The target is a GFA family protein from Alphaproteobacteria.

Target sequence: MSAREPSCGCGRIRPHCSGAPVRISVCHRLECRKRAGSAFGAQARFLKANVETWGEPSAFARRGDEGSIATFRFCANCGSTVWRKADSDEERIAVAIGAFANPAFPQPRFSVYEARKRARVAFDERPPVEHER

Starting nanobody sequence, numbered sequentially: QVQLQESGGGLVQAGGSLRLSCAASAALSSYDTVGWYRQAPGKERAAAAAANSRGRTYAADSVKGRFTISRDNAKNTVYLQMNSLKPEDTAVYYCAAFHLFSSPGDYWGQGTQVTVSS

Predicted starting complex, target first:
């Protein structure tokens, strides 16, 4: 089983992710873009049992539009957000794709909240991407 | 929620050993990570050694092979055995317990000073 060690920019927060992600998606919600500082958020979800970490990341909690709480863990030294946990998803952890810093990391298969997507953002459709408004 | 109290710090000569203890006011089994974090003068706090809820342990590269974390769940106590101490190990050592994969719940002890003289 392959394992990966994504990290924050300075390397102080380094979760250990075993196995393949169960879902890779981009998110066009405005709050996802603000948090990422980017045209979209991008996350790989892993089963919680496959993610281990020992660092001391800072936390920011936000209530989503549907009322659930999402907690974001970021590095207070370099500012990078490394993962998110939603209380509505007890079994999975969303790890920021950028934390892997790996051009060979698998491509997203899902693009969600596309009503908010910037028109000039496009994705390679090989393999196909599932688009959700 | 949990209170953590460190003990066992002090002054030791280079090459010596110390054992730090962290007594918890409640069971530590529900925390995702329990461990020891240190802050040297002029530096930011960083993990020295930690254990997760599945019993796997981590040690920073600078202490690997010299520091060993263990826990006694019956006593709600976490230990750090520090061997072959170096002046670079001089720091305040904090015991901490984290709920890293749920709502934030980061709990810290007050710290214990370890000073390693050359």
């Amino acid at each position: 089983m392959s394992a990966r060690e994504p990290s924050c920019g300075c390397g102080r927060i380094r979760p250990h992710c075993s196995g393949a992600p169960v879902r890779i998606s981009v998110c066009h919600r405005l709050e996802c873009r603000k948090r990422a500082g980017s045209a979209f958020g991008a996350q790989a979800r892993f089963l919680k049992a496959n993610v281990e970490t020992w660092g001391e990341p800072s936390a920011f909690a936000r209530r989503g539009d549907e009322g659930s709480i999402a907690t974001f863990r970021f590095c207070a030294n370099c500012g990078s957000t490394v993962w998110r946990k939603a209380d509505s998803d007890e079994e999975r952890i969303a790890v920021a794709i950028g934390a892997f810093a790996n051009p060979a990391f698998p491509q997203p298969r899902f693009s969600v909240y596309e009503a908010r997507k910037r028109a000039r953002v496009a994705f390679d459709e090989r393999p196909p991407v599932e688009h959700e408004r | 929620q949990v209170q953590l109290q460190e003990s066992g710090g002090g002054l030791v000569q280079a090459g010596g050993s110390l054992r730090l203890s962290c007594a918890a006011s409640a069971a530590l089994s529900s925390y995702d990570t329990v461990g020891w974090y240190r802050q040297a003068p002029g530096k930011e706090r960083a993990a020295a050694a930690a254990a997760n809820s599945r019993g796997r342990t981590y040690a920073a590269d600078s202490v690997k092979g010299r520091f060993t974390i263990s826990r006694d769940n019956a006593k709600n106590t976490v230990y750090l055995q520090m061997n072959s101490l170096k002046p670079e190990d001089t720091a305040v050592y904090y015991c901490a317990a984290f709920h890293l994969f749920s709502s934030p719940g980061d709990y810290w002890g007050q710290g214990t000073q370890v000073t390693v003289s050359s």

All structures and binding effects described here come from computation rather than measurement.

## Variant 1

Should I expect p.Pro104Gly, in the binder's CDR3 loop, to boost binding?

Result: Yes, a large boost is predicted, and this variant becomes the parent sequence. The starting nanobody has no reliable placement on the target. Gly104 makes no lasting contact itself, so replacing rigid proline may let the loop settle.

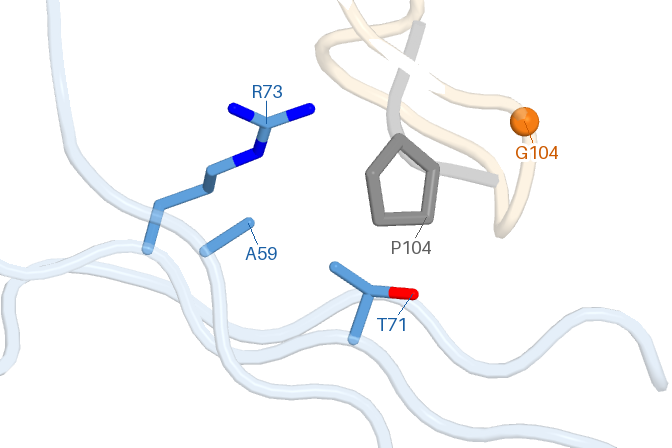
p.Pro104Gly (old side chain gray, new orange) with target Ala59, Thr71 and Arg73 (blue). These views use one predicted model apiece and draw its polar contacts as dashes; some don't hold up in repeat predictions, and the text doesn't count them.

## Variant 2

Compare p.Arg54Asn, in CDR2, with the parent sequence: which is predicted to bind more tightly?

Result: The parent sequence, which stays. Arg54 rests against target Ala49, hydrogen-bonds to the target's Val51 backbone and forms a salt bridge with its Glu52. The shorter, neutral asparagine keeps none of these contacts here.

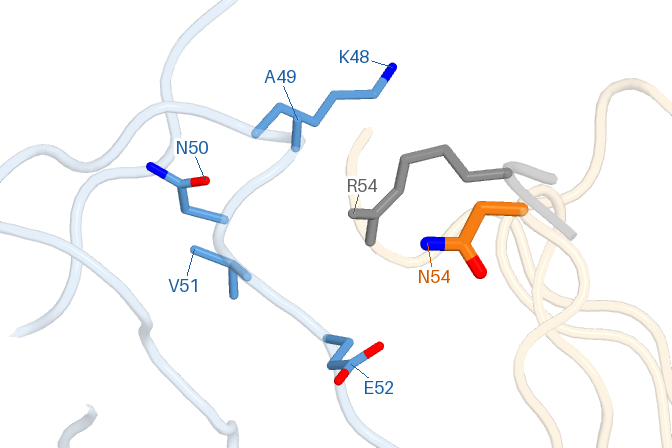
p.Arg54Asn with target Ala49, Val51 and Glu52.

## Variant 3

Is p.Thr57Ser/p.Tyr58Gly/p.Phe101Trp/p.Ser102Thr, spanning CDR2 and CDR3, predicted to improve on the parent sequence?

Result: No, it is a large step backward, with no dependable binding geometry. In the parent sequence, Tyr58 lies against target Trp54, and Phe101 nestles among target Lys48, Val51, Trp83, Lys85 and Ile93. Disturbing either ring could explain the decline.

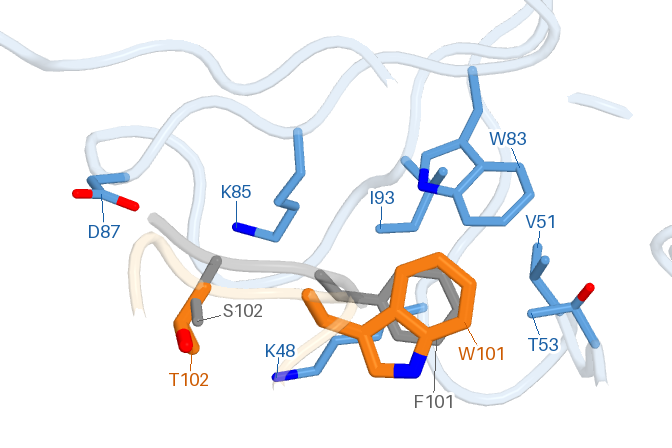
p.Phe101Trp/p.Ser102Thr with target Lys48, Trp83, Lys85 and Ile93.

## Variant 4

Should I expect p.His99Tyr, in CDR3, to boost binding?

Result: No, expect a steep decline. Both residues hydrogen-bond to target Arg73 through their backbone. The binder's neighboring Leu100 loses its packing against target Trp83, though the contacts hardly explain so large a drop.

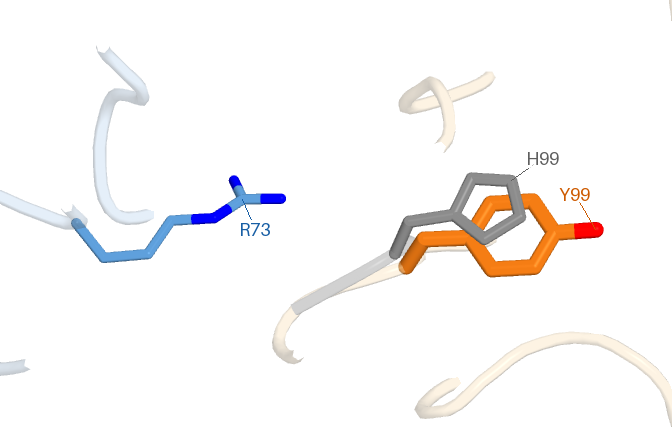
p.His99Tyr with target Arg73.

## Variant 5

Compare the CDR3 variant p.Phe98Tyr/p.Ser103Gly with the parent sequence: which is predicted to bind more tightly?

Result: The parent sequence, by far. The variant cannot be placed with confidence. Ser103 touches target Ile69 and hydrogen-bonds to target Asp87, whereas Phe98 only grazes the surface, but either substitution could be responsible.

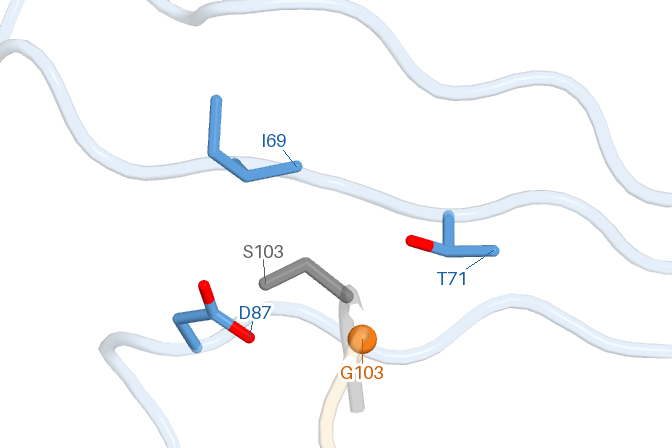
p.Ser103Gly with target Ile69, Thr71 and Asp87.

## Variant 6

Is p.Tyr58Leu/p.Phe101Tyr/p.Ser102Trp/p.Gly104Gln, in CDR2 and CDR3, a predicted improvement on the parent sequence?

Result: No, it is a major setback, and its placement is uncertain. It alters two packing rings, adds bulk at position 102 and removes the helpful glycine, so the causes cannot be separated.

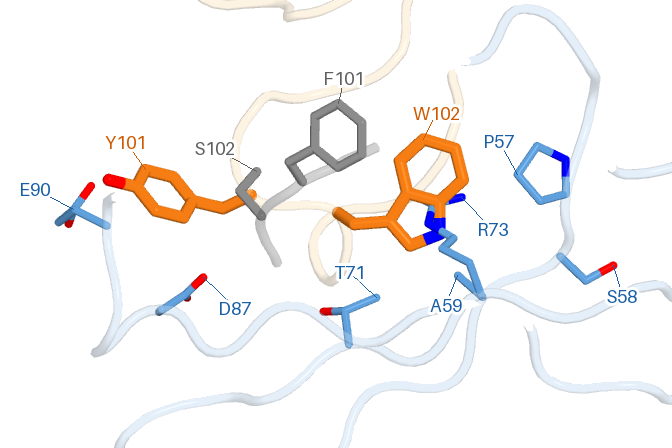
p.Phe101Tyr/p.Ser102Trp overlaid on the parent sequence's pose, with target Pro57, Thr71, Arg73 and Asp87.

## Variant 7

Should I expect p.Arg56Asn, in CDR2, to boost binding?

Result: Yes, a boost is predicted, and the substitution is kept. A hydrogen bond replaces the salt bridge to target Glu52, while packing against target Trp54 persists. Binder Arg54 gains a hydrogen bond to the target's Lys48 backbone, and binder Phe98 settles against target Glu56, suggesting a better overall fit.

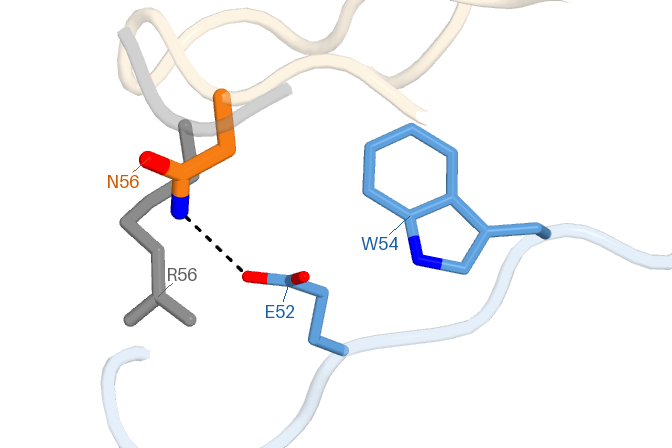
p.Arg56Asn with target Glu52 and Trp54.

## Variant 8

Compare the CDR2 variant p.Asn52Tyr/p.Tyr58Arg with the parent sequence: which is predicted to bind more tightly?

Result: The variant, which becomes the parent sequence. Both old residues lean on target Trp54. Tyr52 instead covers target Glu52 and Thr53, hydrogen-bonding to the latter's backbone. Arg58 retains the tryptophan contact and bonds to the backbone of target Arg14 and Glu52. These added bonds may outweigh repulsion between the two arginines.

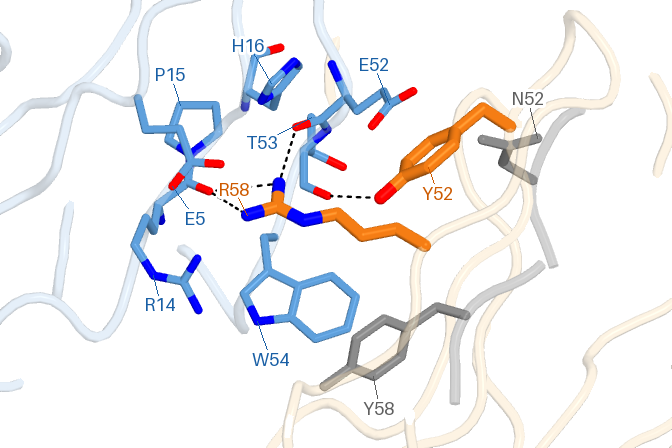
p.Asn52Tyr/p.Tyr58Arg with target Arg14, Glu52, Thr53 and Trp54.

## Variant 9

Is p.Phe101Tyr, in CDR3, predicted to improve on the parent sequence?

Result: No, it is a step backward. Phe101 fits among target Lys48, Val51, Thr53, Trp83, Lys85 and Ile93, of which tyrosine retains only Lys85. Its added hydroxyl probably suits this largely nonpolar pocket poorly. Binder Leu100 also loses packing.

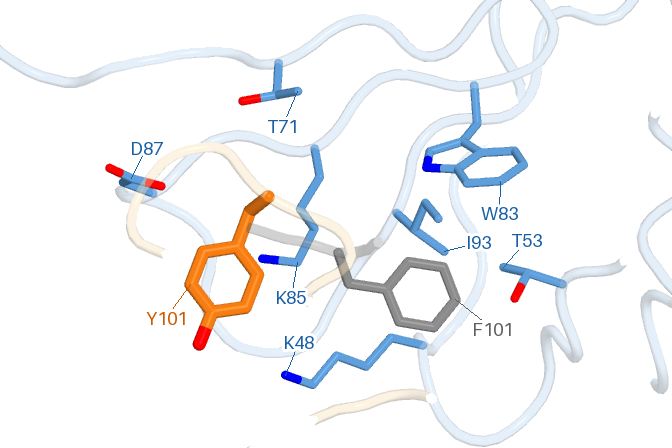
p.Phe101Tyr with target Lys48, Trp83, Lys85 and Ile93.

## Variant 10

Should I expect p.Arg54Glu, in CDR2, to boost binding?

Result: No, expect a sharp decline, with no convincing pose. In the parent sequence, Arg54 touches target Ala49 and hydrogen-bonds to its backbone. A glutamate side chain cannot donate such a bond and may be repelled by target Glu52.

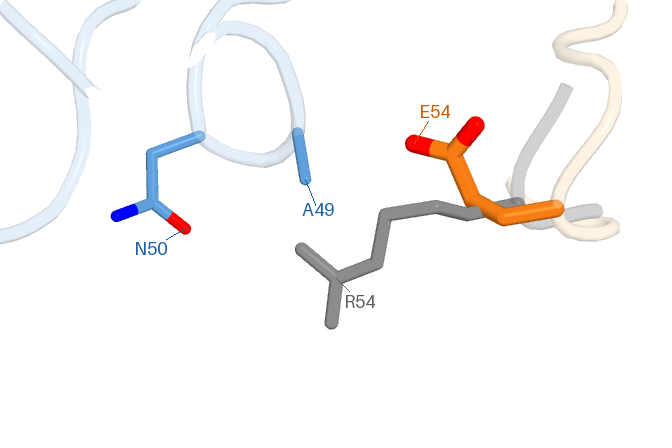
p.Arg54Glu overlaid on the parent sequence's pose, with target Ala49 and Asn50.

## Variant 11

Compare p.Leu100Tyr, in CDR3, with the parent sequence: which is predicted to bind more tightly?

Result: Neither; they look about equivalent, and leucine stays. Tyrosine preserves the contacts with target Thr53, Pro57 and Arg73, adding packing against target Trp83 and a hydrogen bond to the target's Gly55 backbone. Extra contacts do not guarantee a gain.

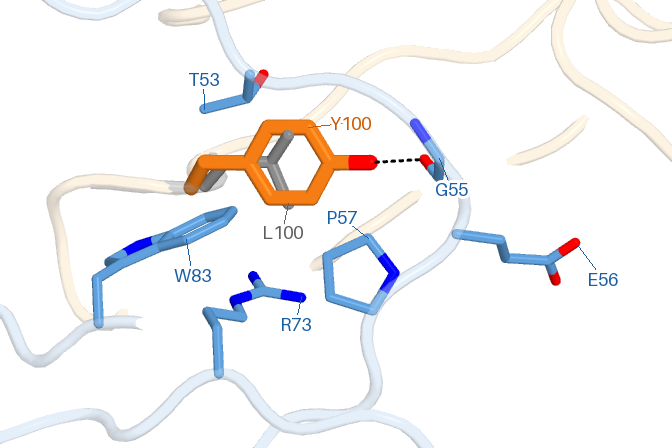
p.Leu100Tyr with target Thr53, Gly55, Pro57, Arg73 and Trp83.

## Variant 12

Is the CDR3 variant p.Phe101Thr/p.Ser103Pro a predicted improvement on the parent sequence?

Result: No, it falls behind. Threonine seems too small for the phenylalanine's pocket, reaching only target Lys85. Proline gives up the serine's hydrogen bond to target Asp87, so both substitutions may contribute.

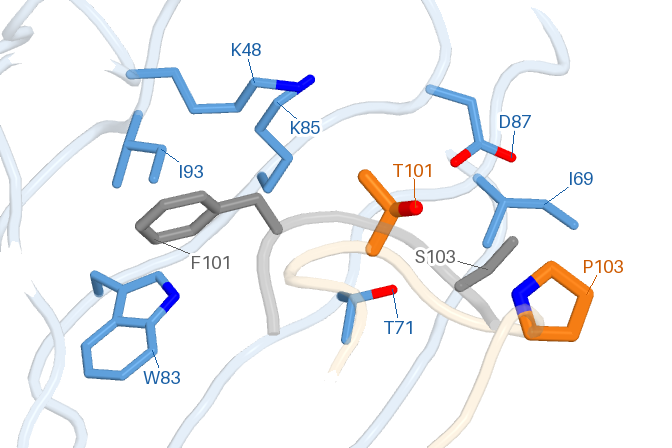
p.Phe101Thr/p.Ser103Pro with target Trp83, Lys85, Asp87 and Ile93.

## Variant 13

Should I expect p.Arg58His/p.Phe101Tyr/p.Ser102Glu/p.Ser103Asn, in CDR2 and CDR3, to boost binding?

Result: No, expect a large decline, and no trustworthy pose emerges. The variant includes Tyr101, already unfavorable alone, and replaces the hydrogen-bonding Arg58 and Ser103. Each substitution's share is unknown.

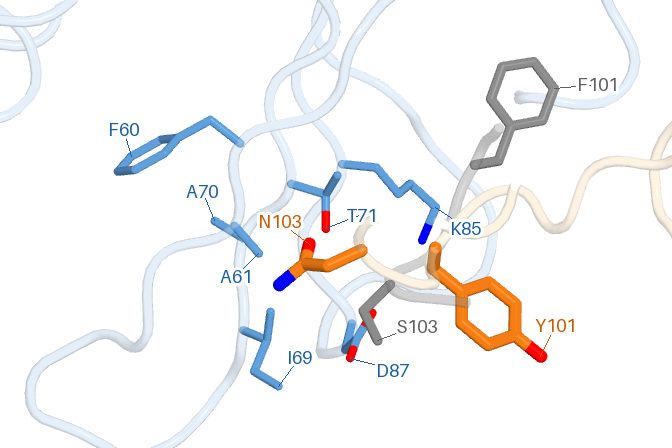
p.Phe101Tyr/p.Ser103Asn overlaid on the parent sequence's pose, with target Ile69, Thr71, Lys85 and Asp87.

## Variant 14

Compare p.Thr33Glu/p.Arg54Asn/p.His99Glu/p.Asp106Asn, spanning all three CDRs, with the parent sequence: which is predicted to bind more tightly?

Result: The variant, and all four substitutions are kept. Glu33 preserves a hydrogen bond to target Thr53, and Glu99 a backbone bond to target Arg73. Asn106 trades a salt bridge with that arginine for hydrogen bonds to the target's Glu56 and Pro57 backbone.

Asn54, unfavorable in variant 2, now bonds to the target's Glu52 and Ala49 backbone, so its effect may depend on its neighbors. No single substitution can take the credit.

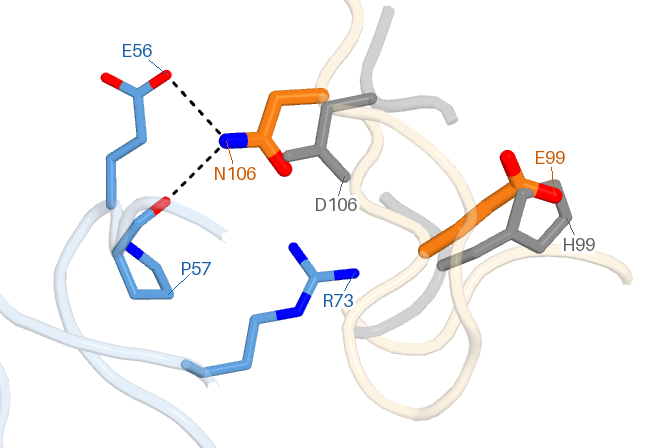
p.His99Glu/p.Asp106Asn with target Glu56, Pro57 and Arg73.

## Variant 15

Is p.Phe101Asn, in CDR3, predicted to improve on the parent sequence?

Result: No, it is a long step backward. Of the phenylalanine's packing partners, only target Lys85 remains. A small polar amide probably cannot replace a ring against target Val51, Trp83 and Ile93.

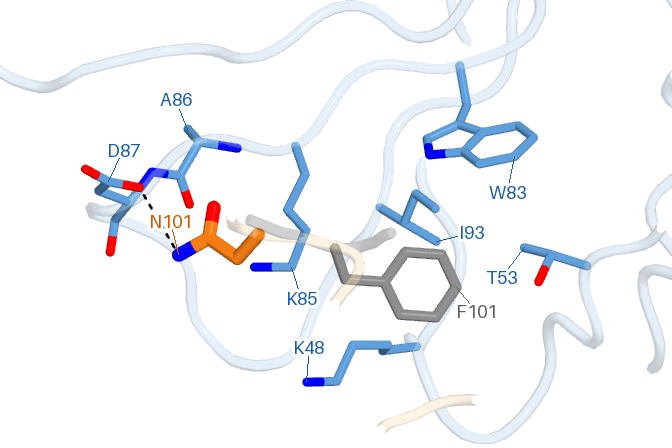
p.Phe101Asn with target Lys48, Trp83, Lys85 and Ile93.

## Variant 16

Should I expect p.Tyr52Gly/p.Leu100Gln, in CDR2 and CDR3, to boost binding?

Result: No, expect a decline. Gln100 maintains the leucine's packing and adds hydrogen bonds, but Gly52 loses the tyrosine's hold on target Glu52 and Thr53. The missing ring is the likelier cause, although neither substitution is tested alone.

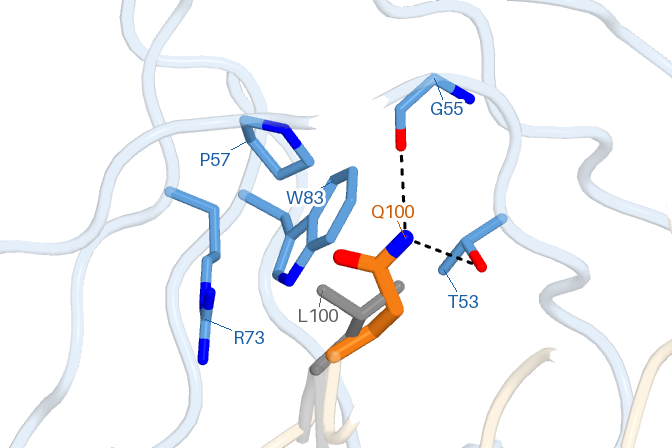
p.Leu100Gln with target Thr53, Gly55, Pro57, Arg73 and Trp83.

## What the predictions favor

Variant 14 is the best design overall, with a confidently modelled interface and far better predicted binding than the starting nanobody. It carries p.Thr33Glu/p.Asn52Tyr/p.Arg54Asn/p.Arg56Asn/p.Tyr58Arg/p.His99Glu/p.Pro104Gly/p.Asp106Asn.

Final sequence: QVQLQESGGGLVQAGGSLRLSCAASAALSSYDEVGWYRQAPGKERAAAAAAYSNGNTRAADSVKGRFTISRDNAKNTVYLQMNSLKPEDTAVYYCAAFELFSSGGNYWGQGTQVTVSS

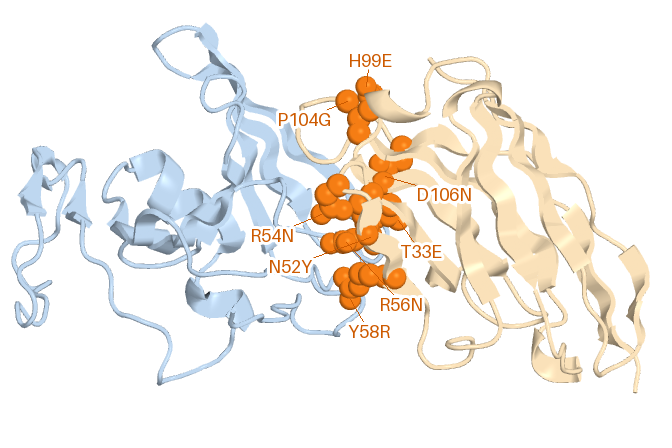
The final complex, with the target pale blue, the binder pale orange and substituted side chains as orange spheres.

In CDR3, the predictions favor Phe101 in the pocket around target Val51, Trp83 and Ile93, a sizeable packing residue such as leucine or tyrosine at position 100, and flexible glycine at 104.

In CDR2, they favor Tyr52 and Arg58 together, packing and hydrogen-bonding along the target strand from Glu52 to Trp54, which framework residues Ala47 and Ala60 also touch. Asparagine suits binder position 56, while 54 appears to need a hydrogen-bond donor that can reach the target backbone.

The predictions argue against tyrosine or small polar residues at binder position 101, glutamate at 54, tyrosine at 99 and proline at 104.